# Shaping a nanobody against a dUTPase-like domain

The surface this nanobody covers belongs to a dUTPase-like domain-containing protein from Paenibacillus. It is formed mostly by strands rich in valine and leucine, with polar side chains and a few loop residues alongside. All structures and binding outcomes here come from computation, not experiment.

Target sequence: MSVFRLEAAPYTKVDSRYIESVDLTVSNIGAEPYEMLIHGYKPEGVFHVGLIHVPVGAVMSIPGLMTQYSSFGLLLVTNYHTFHTTGITAHVKNHGAVVAVFTQEDFTRMH

Starting nanobody: QVQLQESGGGLVQAGGSLRLSCAASGSSIIVVLGGWYRQAPGKQRELVAHSFEDIPGQYADSVKGRFTISRDNAKNTVYLQMNSLKPEDTAVYYCNAFILDGRGRLPEYWGQGTQVTVSS

Folding the sequences together gives this model.
Amino acid sequence: MSVFRLEAAPYTKVDSRYIESVDLTVSNIGAEPYEMLIHGYKPEGVFHVGLIHVPVGAVMSIPGLMTQYSSFGLLLVTNYHTFHTTGITAHVKNHGAVVAVFTQEDFTRMH
Amino acid sequence: QVQLQESGGGLVQAGGSLRLSCAASGSSIIVVLGGWYRQAPGKQRELVAHSFEDIPGQYADSVKGRFTISRDNAKNTVYLQMNSLKPEDTAVYYCNAFILDGRGRLPEYWGQGTQVTVSS
Repeated sequence: MSVFRLEAAPYTKVDSRYIESVDLTVSNIGAEPYEMLIHGYKPEGVFHVGLIHVPVGAVMSIPGLMTQYSSFGLLLVTNYHTFHTTGITAHVKNHGAVVAVFTQEDFTRMH
Repeated sequence: QVQLQESGGGLVQAGGSLRLSCAASGSSIIVVLGGWYRQAPGKQRELVAHSFEDIPGQYADSVKGRFTISRDNAKNTVYLQMNSLKPEDTAVYYCNAFILDGRGRLPEYWGQGTQVTVSS
């Protein structure tokens, strides 16, 4: 199991004051398919819970995660050890424009 | 196969408390995301609370400050402590979990539901 966590808050590296929404892209650069649980949470509640299947060589898109300028967390959990085989891109958006891009290197790896 | 077993529902007067339990059965399993949903008659099922590892519980606005989700990973059990109960909390409460099973998969499971009835 691998766990990737991105947290946003005001006046931090991932500055929630400028983030209306997030588009996630997940790529499998490994040799085996895996499943990924995606959990999005903010103080107002849970804004996303989804399980996706990620085939070998696939690029999966999870667009339009509405964070609405609140602090938030994103948890991405795979059923295998995928630290070296999971590509993550988070395009953070304000007024429909991408204002920053975060990658798997910007996520905290918990497992 | 993995099964979720709910307990702790029942009839309680307004202002009272109940503690729901959800035990996941199975060998070599890990409860990854566990939580509670509820459904009142004629309404859609709604999220009540979610728990992931040591991260603080996530709650619907209608229950914040009154309900507390917790977990015991050694027992593969998720709890919902419900305090200051109101008649509006009357519903069937369903345990929900995403569980890493002994086959190395991460399926979603649902309990059968437990009735909570809060009388005035």

Numbering runs sequentially along each chain, not by an antibody scheme. Each step makes swaps in the template, the best nanobody so far.

## CDR1 and the CDR3 contacts around target E35 and N79

Step 1. With S28G/V31I/E108Q, the predicted interaction is essentially undisturbed. None of these positions holds a steady target contact before or after. The salt bridge from binder R105 to target E35 disappears at no evident cost. The starting design remains the template.

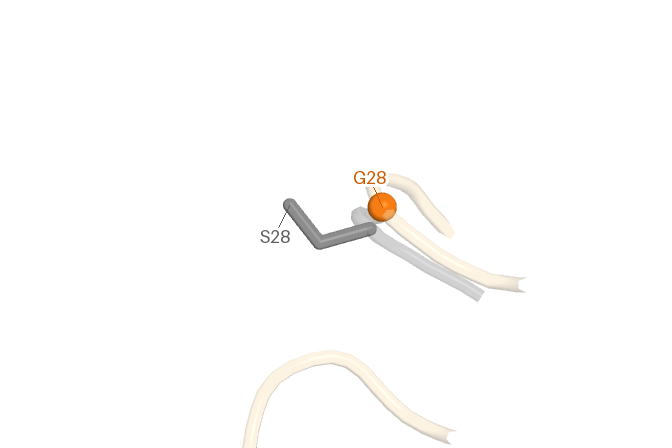
S28G has no target residue near enough to draw; close-ups show old side chains in gray, new ones in orange and target residues in blue. Each close-up shows one of several predicted models, with close polar atoms joined by dashes; only those that persist from model to model count as bonds in the text.

Step 2. If we introduce G104L/L106I, we see looser predicted binding. Both positions keep their backbone hydrogen bonds, to target N79 and E35 respectively, but residue 106 now rests against target N79 instead of L51. Isoleucine branches closer to the backbone and may fit that hydrophobic spot less well, though G104L could share the blame. Neither swap is kept.

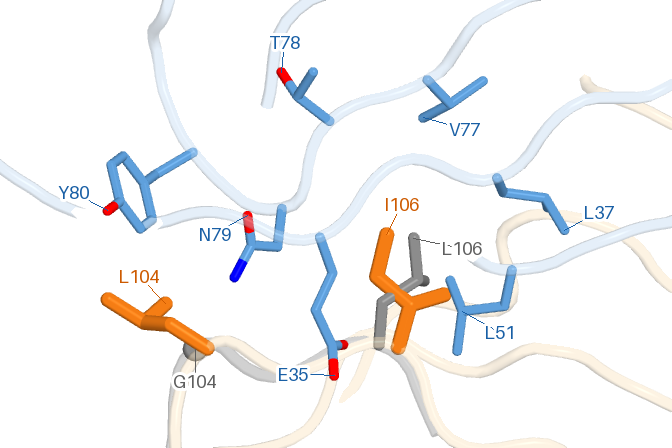
G104L/L106I with target E35, L51, N79 and Y80.

Step 3. When L33P/R105Y/L106F is introduced, the modelled complex is far weaker, and the nanobody cannot be placed reliably. In the template, L33 lies against target L37, H39 and V49. Proline may shorten that reach and strain CDR1, while the new aromatic rings may crowd CDR3.

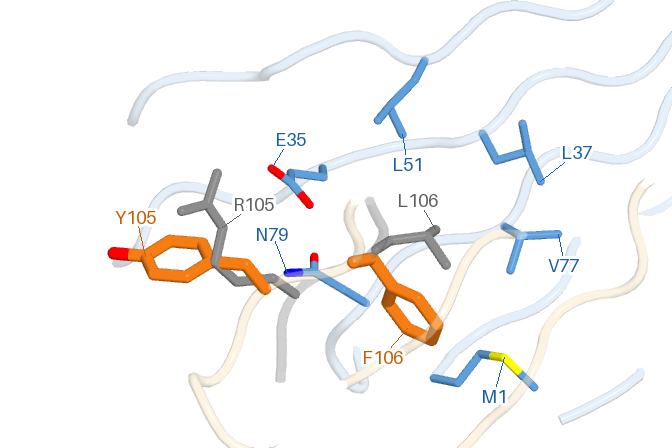
R105Y/L106F, laid onto the template's pose, near target E35, L51 and N79.

Step 4. Against the target, L100M/R105T makes for a worse predicted binder. Methionine preserves the contacts with target M1 and N79, whereas the short, neutral threonine only grazes target E35 and N79. The lost salt bridge is a tempting explanation, but step 1 loses it harmlessly, so the cause stays open.

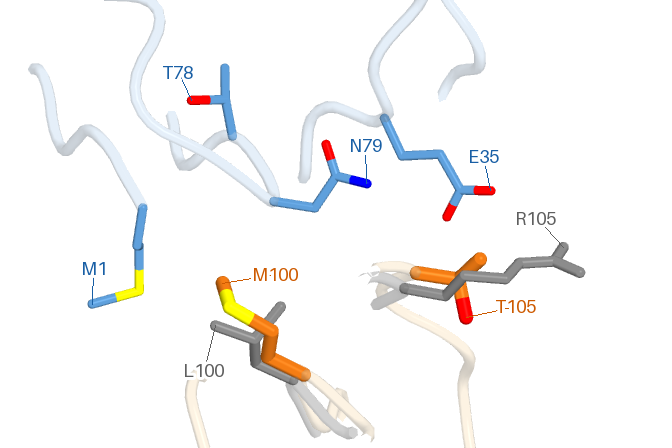
L100M/R105T beside target M1, E35 and N79.

Step 5. The expected effect of S28G/D54G/G104N on affinity is beneficial. Binder N104 retains the backbone hydrogen bond to target N79, while its new side chain bonds to that residue's backbone and leans on target Y80. This plausibly helps, although no variant isolates it. Binder G54 brushes target R5, and binder E53 loses its hydrogen bond to target H111. All three swaps enter the template.

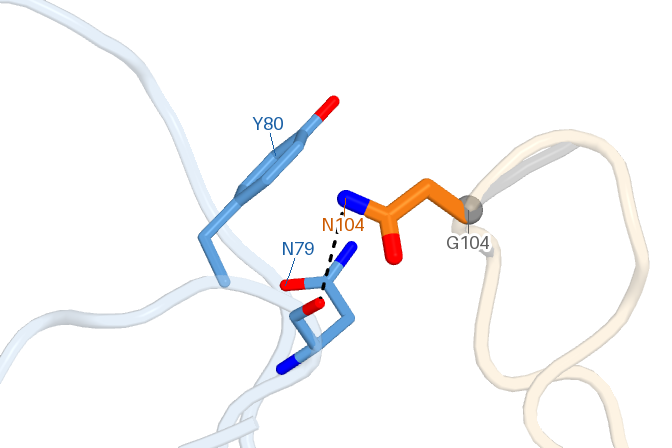
G104N with target N79 and Y80.

Step 6. Due to V31I/R103S, the computed interaction is reinforced. Neither position touches the target steadily, and the only gain is that binder R105 now also presses against target E35, so the contacts explain little. Both swaps are carried forward.

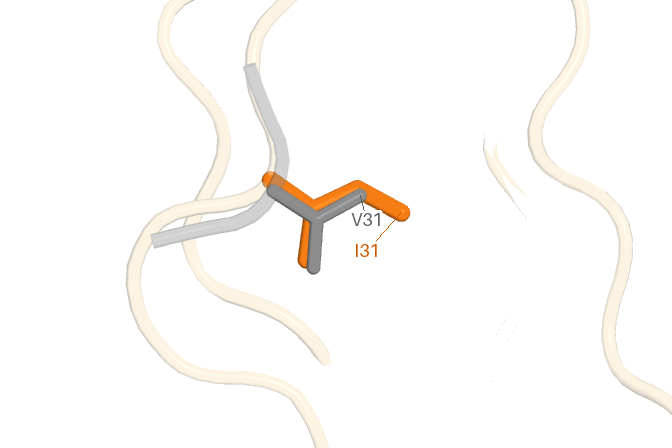
V31I, with no target residue close enough to show.

## The hydrophobic face of the strands

Step 7. If we introduce L33E/F52L/L100A, predicted binding is much looser, and no trustworthy arrangement emerges. The template's F52 covers target V3, L75 and V77, and its L100 meets target M1 and N79. Shrinking both, while placing a charge beside target L37 and V49, probably spoils the hydrophobic fit. The template stands.

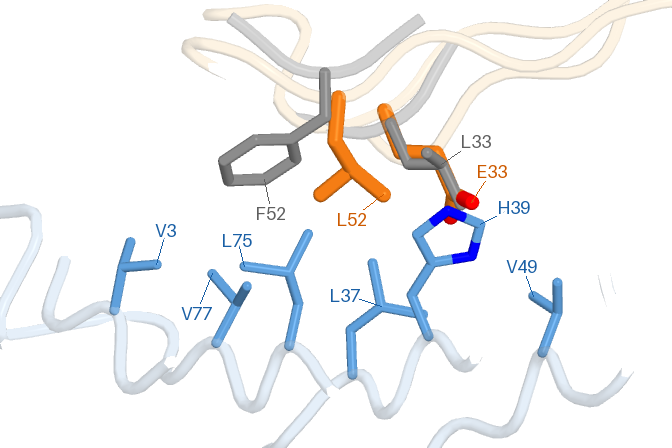
L33E/F52L, overlaid on the template's pose, near target V3, L37, V49 and L75.

Step 8. When Y59H/F98M/L106F is introduced, the predicted complex is far weaker, and its geometry is uncertain. In the template, Y59 only skims target G45, while F98 sits on target L37, V49 and L51, sharing L51 with binder L106. Reshaping this cluster seems the likelier cause.

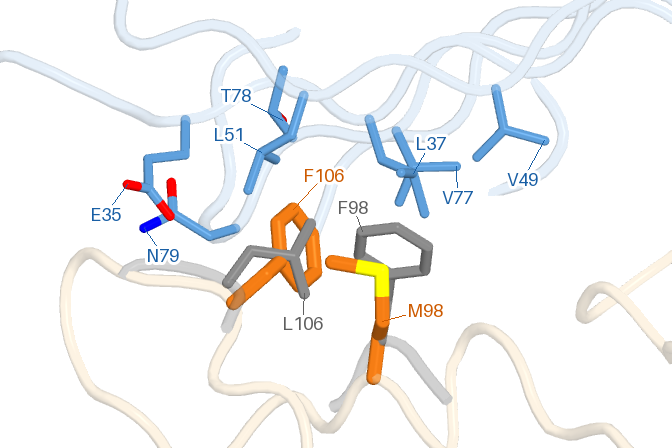
F98M/L106F among target L37, V49 and L51.

Step 9. Against the target, I55M/L100V makes for a far worse binder in the model. Residue 55 keeps target R5 and M110 but loses Y41 and L75, and the shorter V100 no longer reaches target M1. New contacts from binder S103 and L106 to target N79 apparently cannot replace that nonpolar packing.

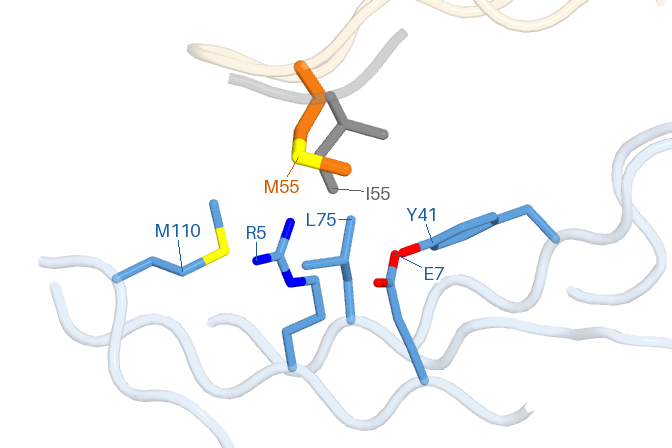
I55M with target R5, Y41, L75 and M110.

Step 10. As for the effect of F98Y/G102S on affinity, next to none is expected. The tyrosine ring stays on target L37 and V49, although the L51 contact goes, and residue 102 has no steady partner either way. Keeping an aromatic ring may be what makes this tolerable. The template does not change.

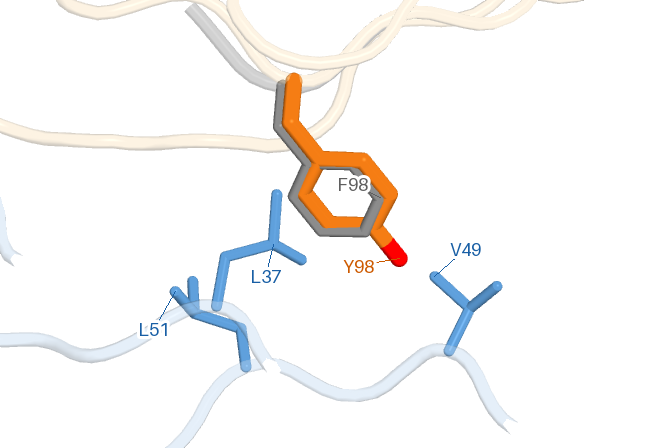
F98Y beside target L37, V49 and L51.

Step 11. Due to V32G/I55L/L106M, the modelled interaction is severely undermined. Glycine gives up valine's contacts with target M1 and V77, and L55 loses target R5 and Y41. Binder M106 keeps its backbone hydrogen bond but shifts from target L51 to L37, T78 and N79. Any of these packing changes could contribute.

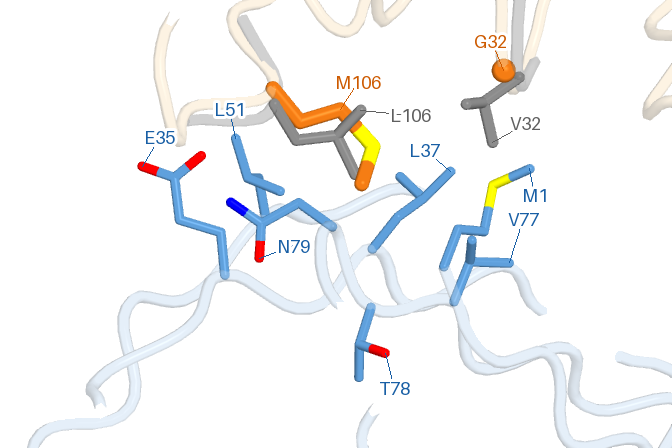
V32G/L106M near target M1, L37, L51 and V77.

## Polar neighbours of the hydrophobic face

Step 12. If we introduce I55M/Q58S/L106R, we see far looser computed binding, with no dependable placement. The template's Q58 lies along target Y41 and V46, which serine may be too short to span. Arginine also brings a charge to where leucine meets the nonpolar target L51.

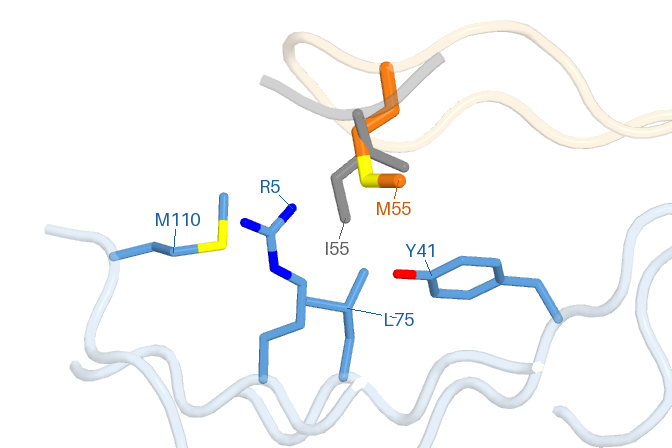
I55M amid target R5, Y41, L75 and M110.

Step 13. When Y59G/R105K is introduced, the predicted complex is weaker. Lysine still touches target E35 but forms no salt bridge, and G59 just brushes target E44 and G45. Since the bridge is dispensable in step 1, the cost may instead come from losing arginine's shape or from glycine loosening CDR2.

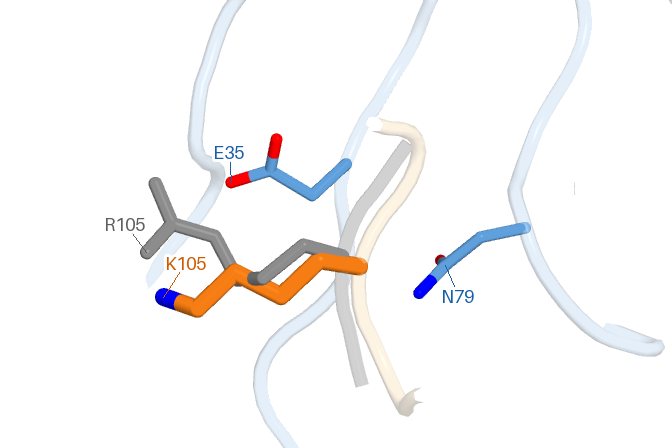
R105K with target E35 and N79.

## Around target L37, H39 and L75

Step 14. Against the target, L33P/L100I/R105G makes for a much worse predicted binder, whose position cannot be settled. Proline again replaces the leucine facing target L37, H39 and V49, but the CDR3 side chains facing target M1, N79 and E35 change too, so it cannot be blamed alone.

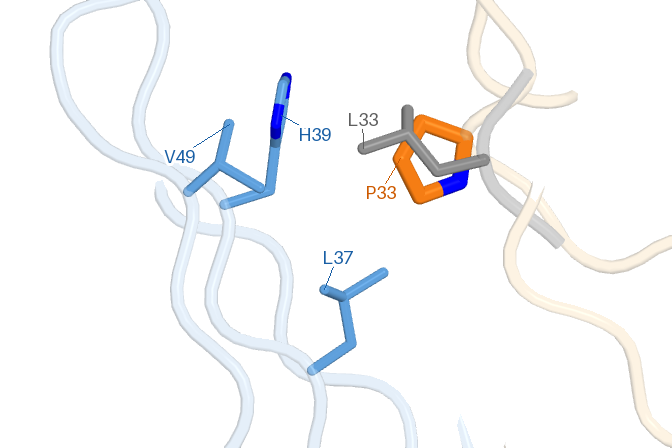
L33P beside target L37, H39 and V49.

Step 15. The expected effect of L33S/H50N/E53D on affinity is strongly detrimental, and no reliable complex results. In the template, L33 and H50 both rest on target H39, while E53 hardly reaches target M110. Small polar replacements at 33 and 50 probably leave the strands poorly covered.

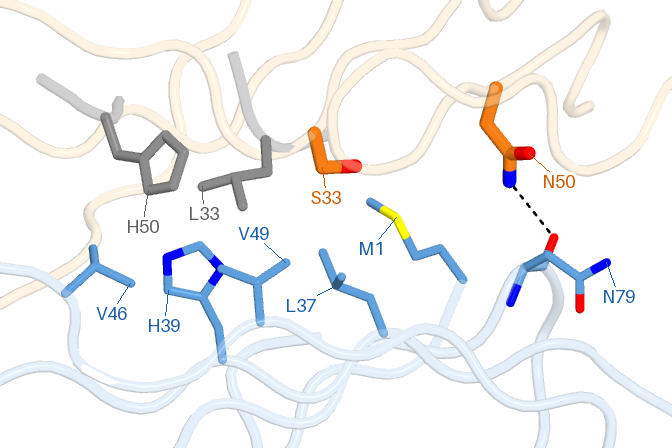
L33S/H50N near target L37, H39, V46 and V49.

Step 16. Due to L33Q/Q58K/L106I, the predicted interaction is badly undermined, leaving the new contacts unknown. Glutamine has leucine's reach but offers a polar amide to target L37 and V49. The charge at binder position 58 and the altered branching at 106 may add to the damage.

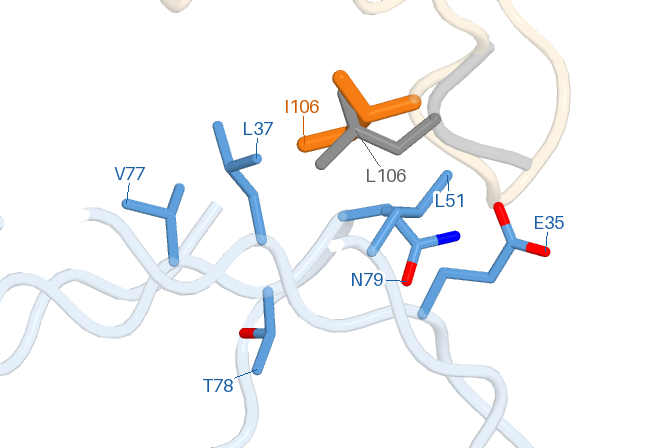
L106I, placed on the template's pose, with target E35, L37, L51 and N79.

Step 17. If we introduce F52I/L100G, modelled binding is far looser. Binder I52 touches target H39 and L75 but loses V3 and V77, G100 loses target M1 and only grazes N79, and binder L33 slips off target V49. Binder N104 gains contacts with target P33 and Y34, apparently too little to offset the missing hydrophobic bulk. The template is still that of step 6.

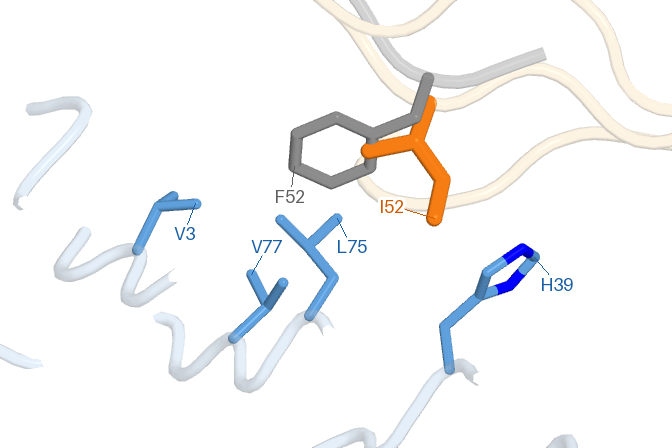
F52I among target V3, H39, L75 and V77.

## The CDR2 and CDR3 backbones

Step 18. When G57P/P107A is introduced, the predicted complex is tighter. Residue 57 has no steady target contact in either form, and A107 lightly touches target L51. Nearby, binder L106 gains packing against target E35 and N79, while binder R105 loses its packing and salt bridge with E35, and binder I55 leaves target M110. Proline restricts the backbone, so stiffening CDR2 or freeing CDR3 may improve the fit. Both swaps are kept.

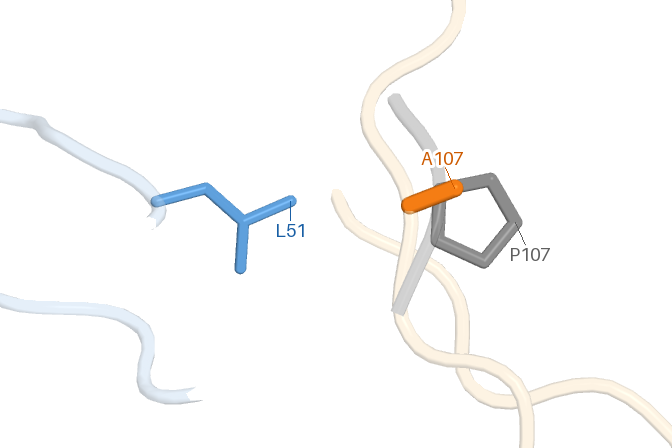
P107A beside target L51.

## The whole interface

The best design carries S28G/V31I/D54G/G57P/R103S/G104N/P107A. It is predicted to bind far better than the start, and its interface is modelled with confidence.

Final nanobody: QVQLQESGGGLVQAGGSLRLSCAASGSGIIIVLGGWYRQAPGKQRELVAHSFEGIPPQYADSVKGRFTISRDNAKNTVYLQMNSLKPEDTAVYYCNAFILDGSNRLAEYWGQGTQVTVSS

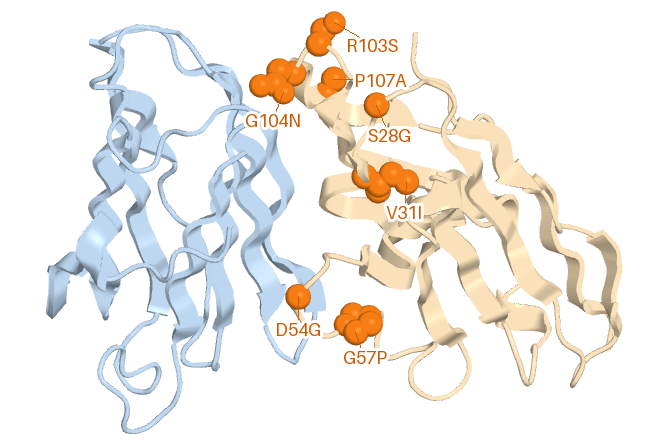
The final complex, with the target pale blue, the binder pale orange and side chains that differ from the start as orange spheres.

The predictions favor a closely fitted hydrophobic cover for the target's strands, though every swap comes with others, so individual roles are inferred. Binder L33 and an aromatic ring at 98 cover target L37 and V49, with binder H50 alongside. Binder V32, F52 and I55 together cover target V3, Y41, L75 and V77, and binder Q58 spans target Y41 and V46. Leucines at binder positions 100 and 106 reach target M1 and L51.

At the edge, the predictions favor asparagine at binder position 104, facing target N79 and Y80, and proline at 57 together with alanine at 107. Arginine at 105 is worth retaining, although its salt bridge appears optional. They disfavor charges, small polar residues, glycine or proline in place of the hydrophobic contact residues, and they suggest caution even with changes of branching at binder positions 55, 100 and 106.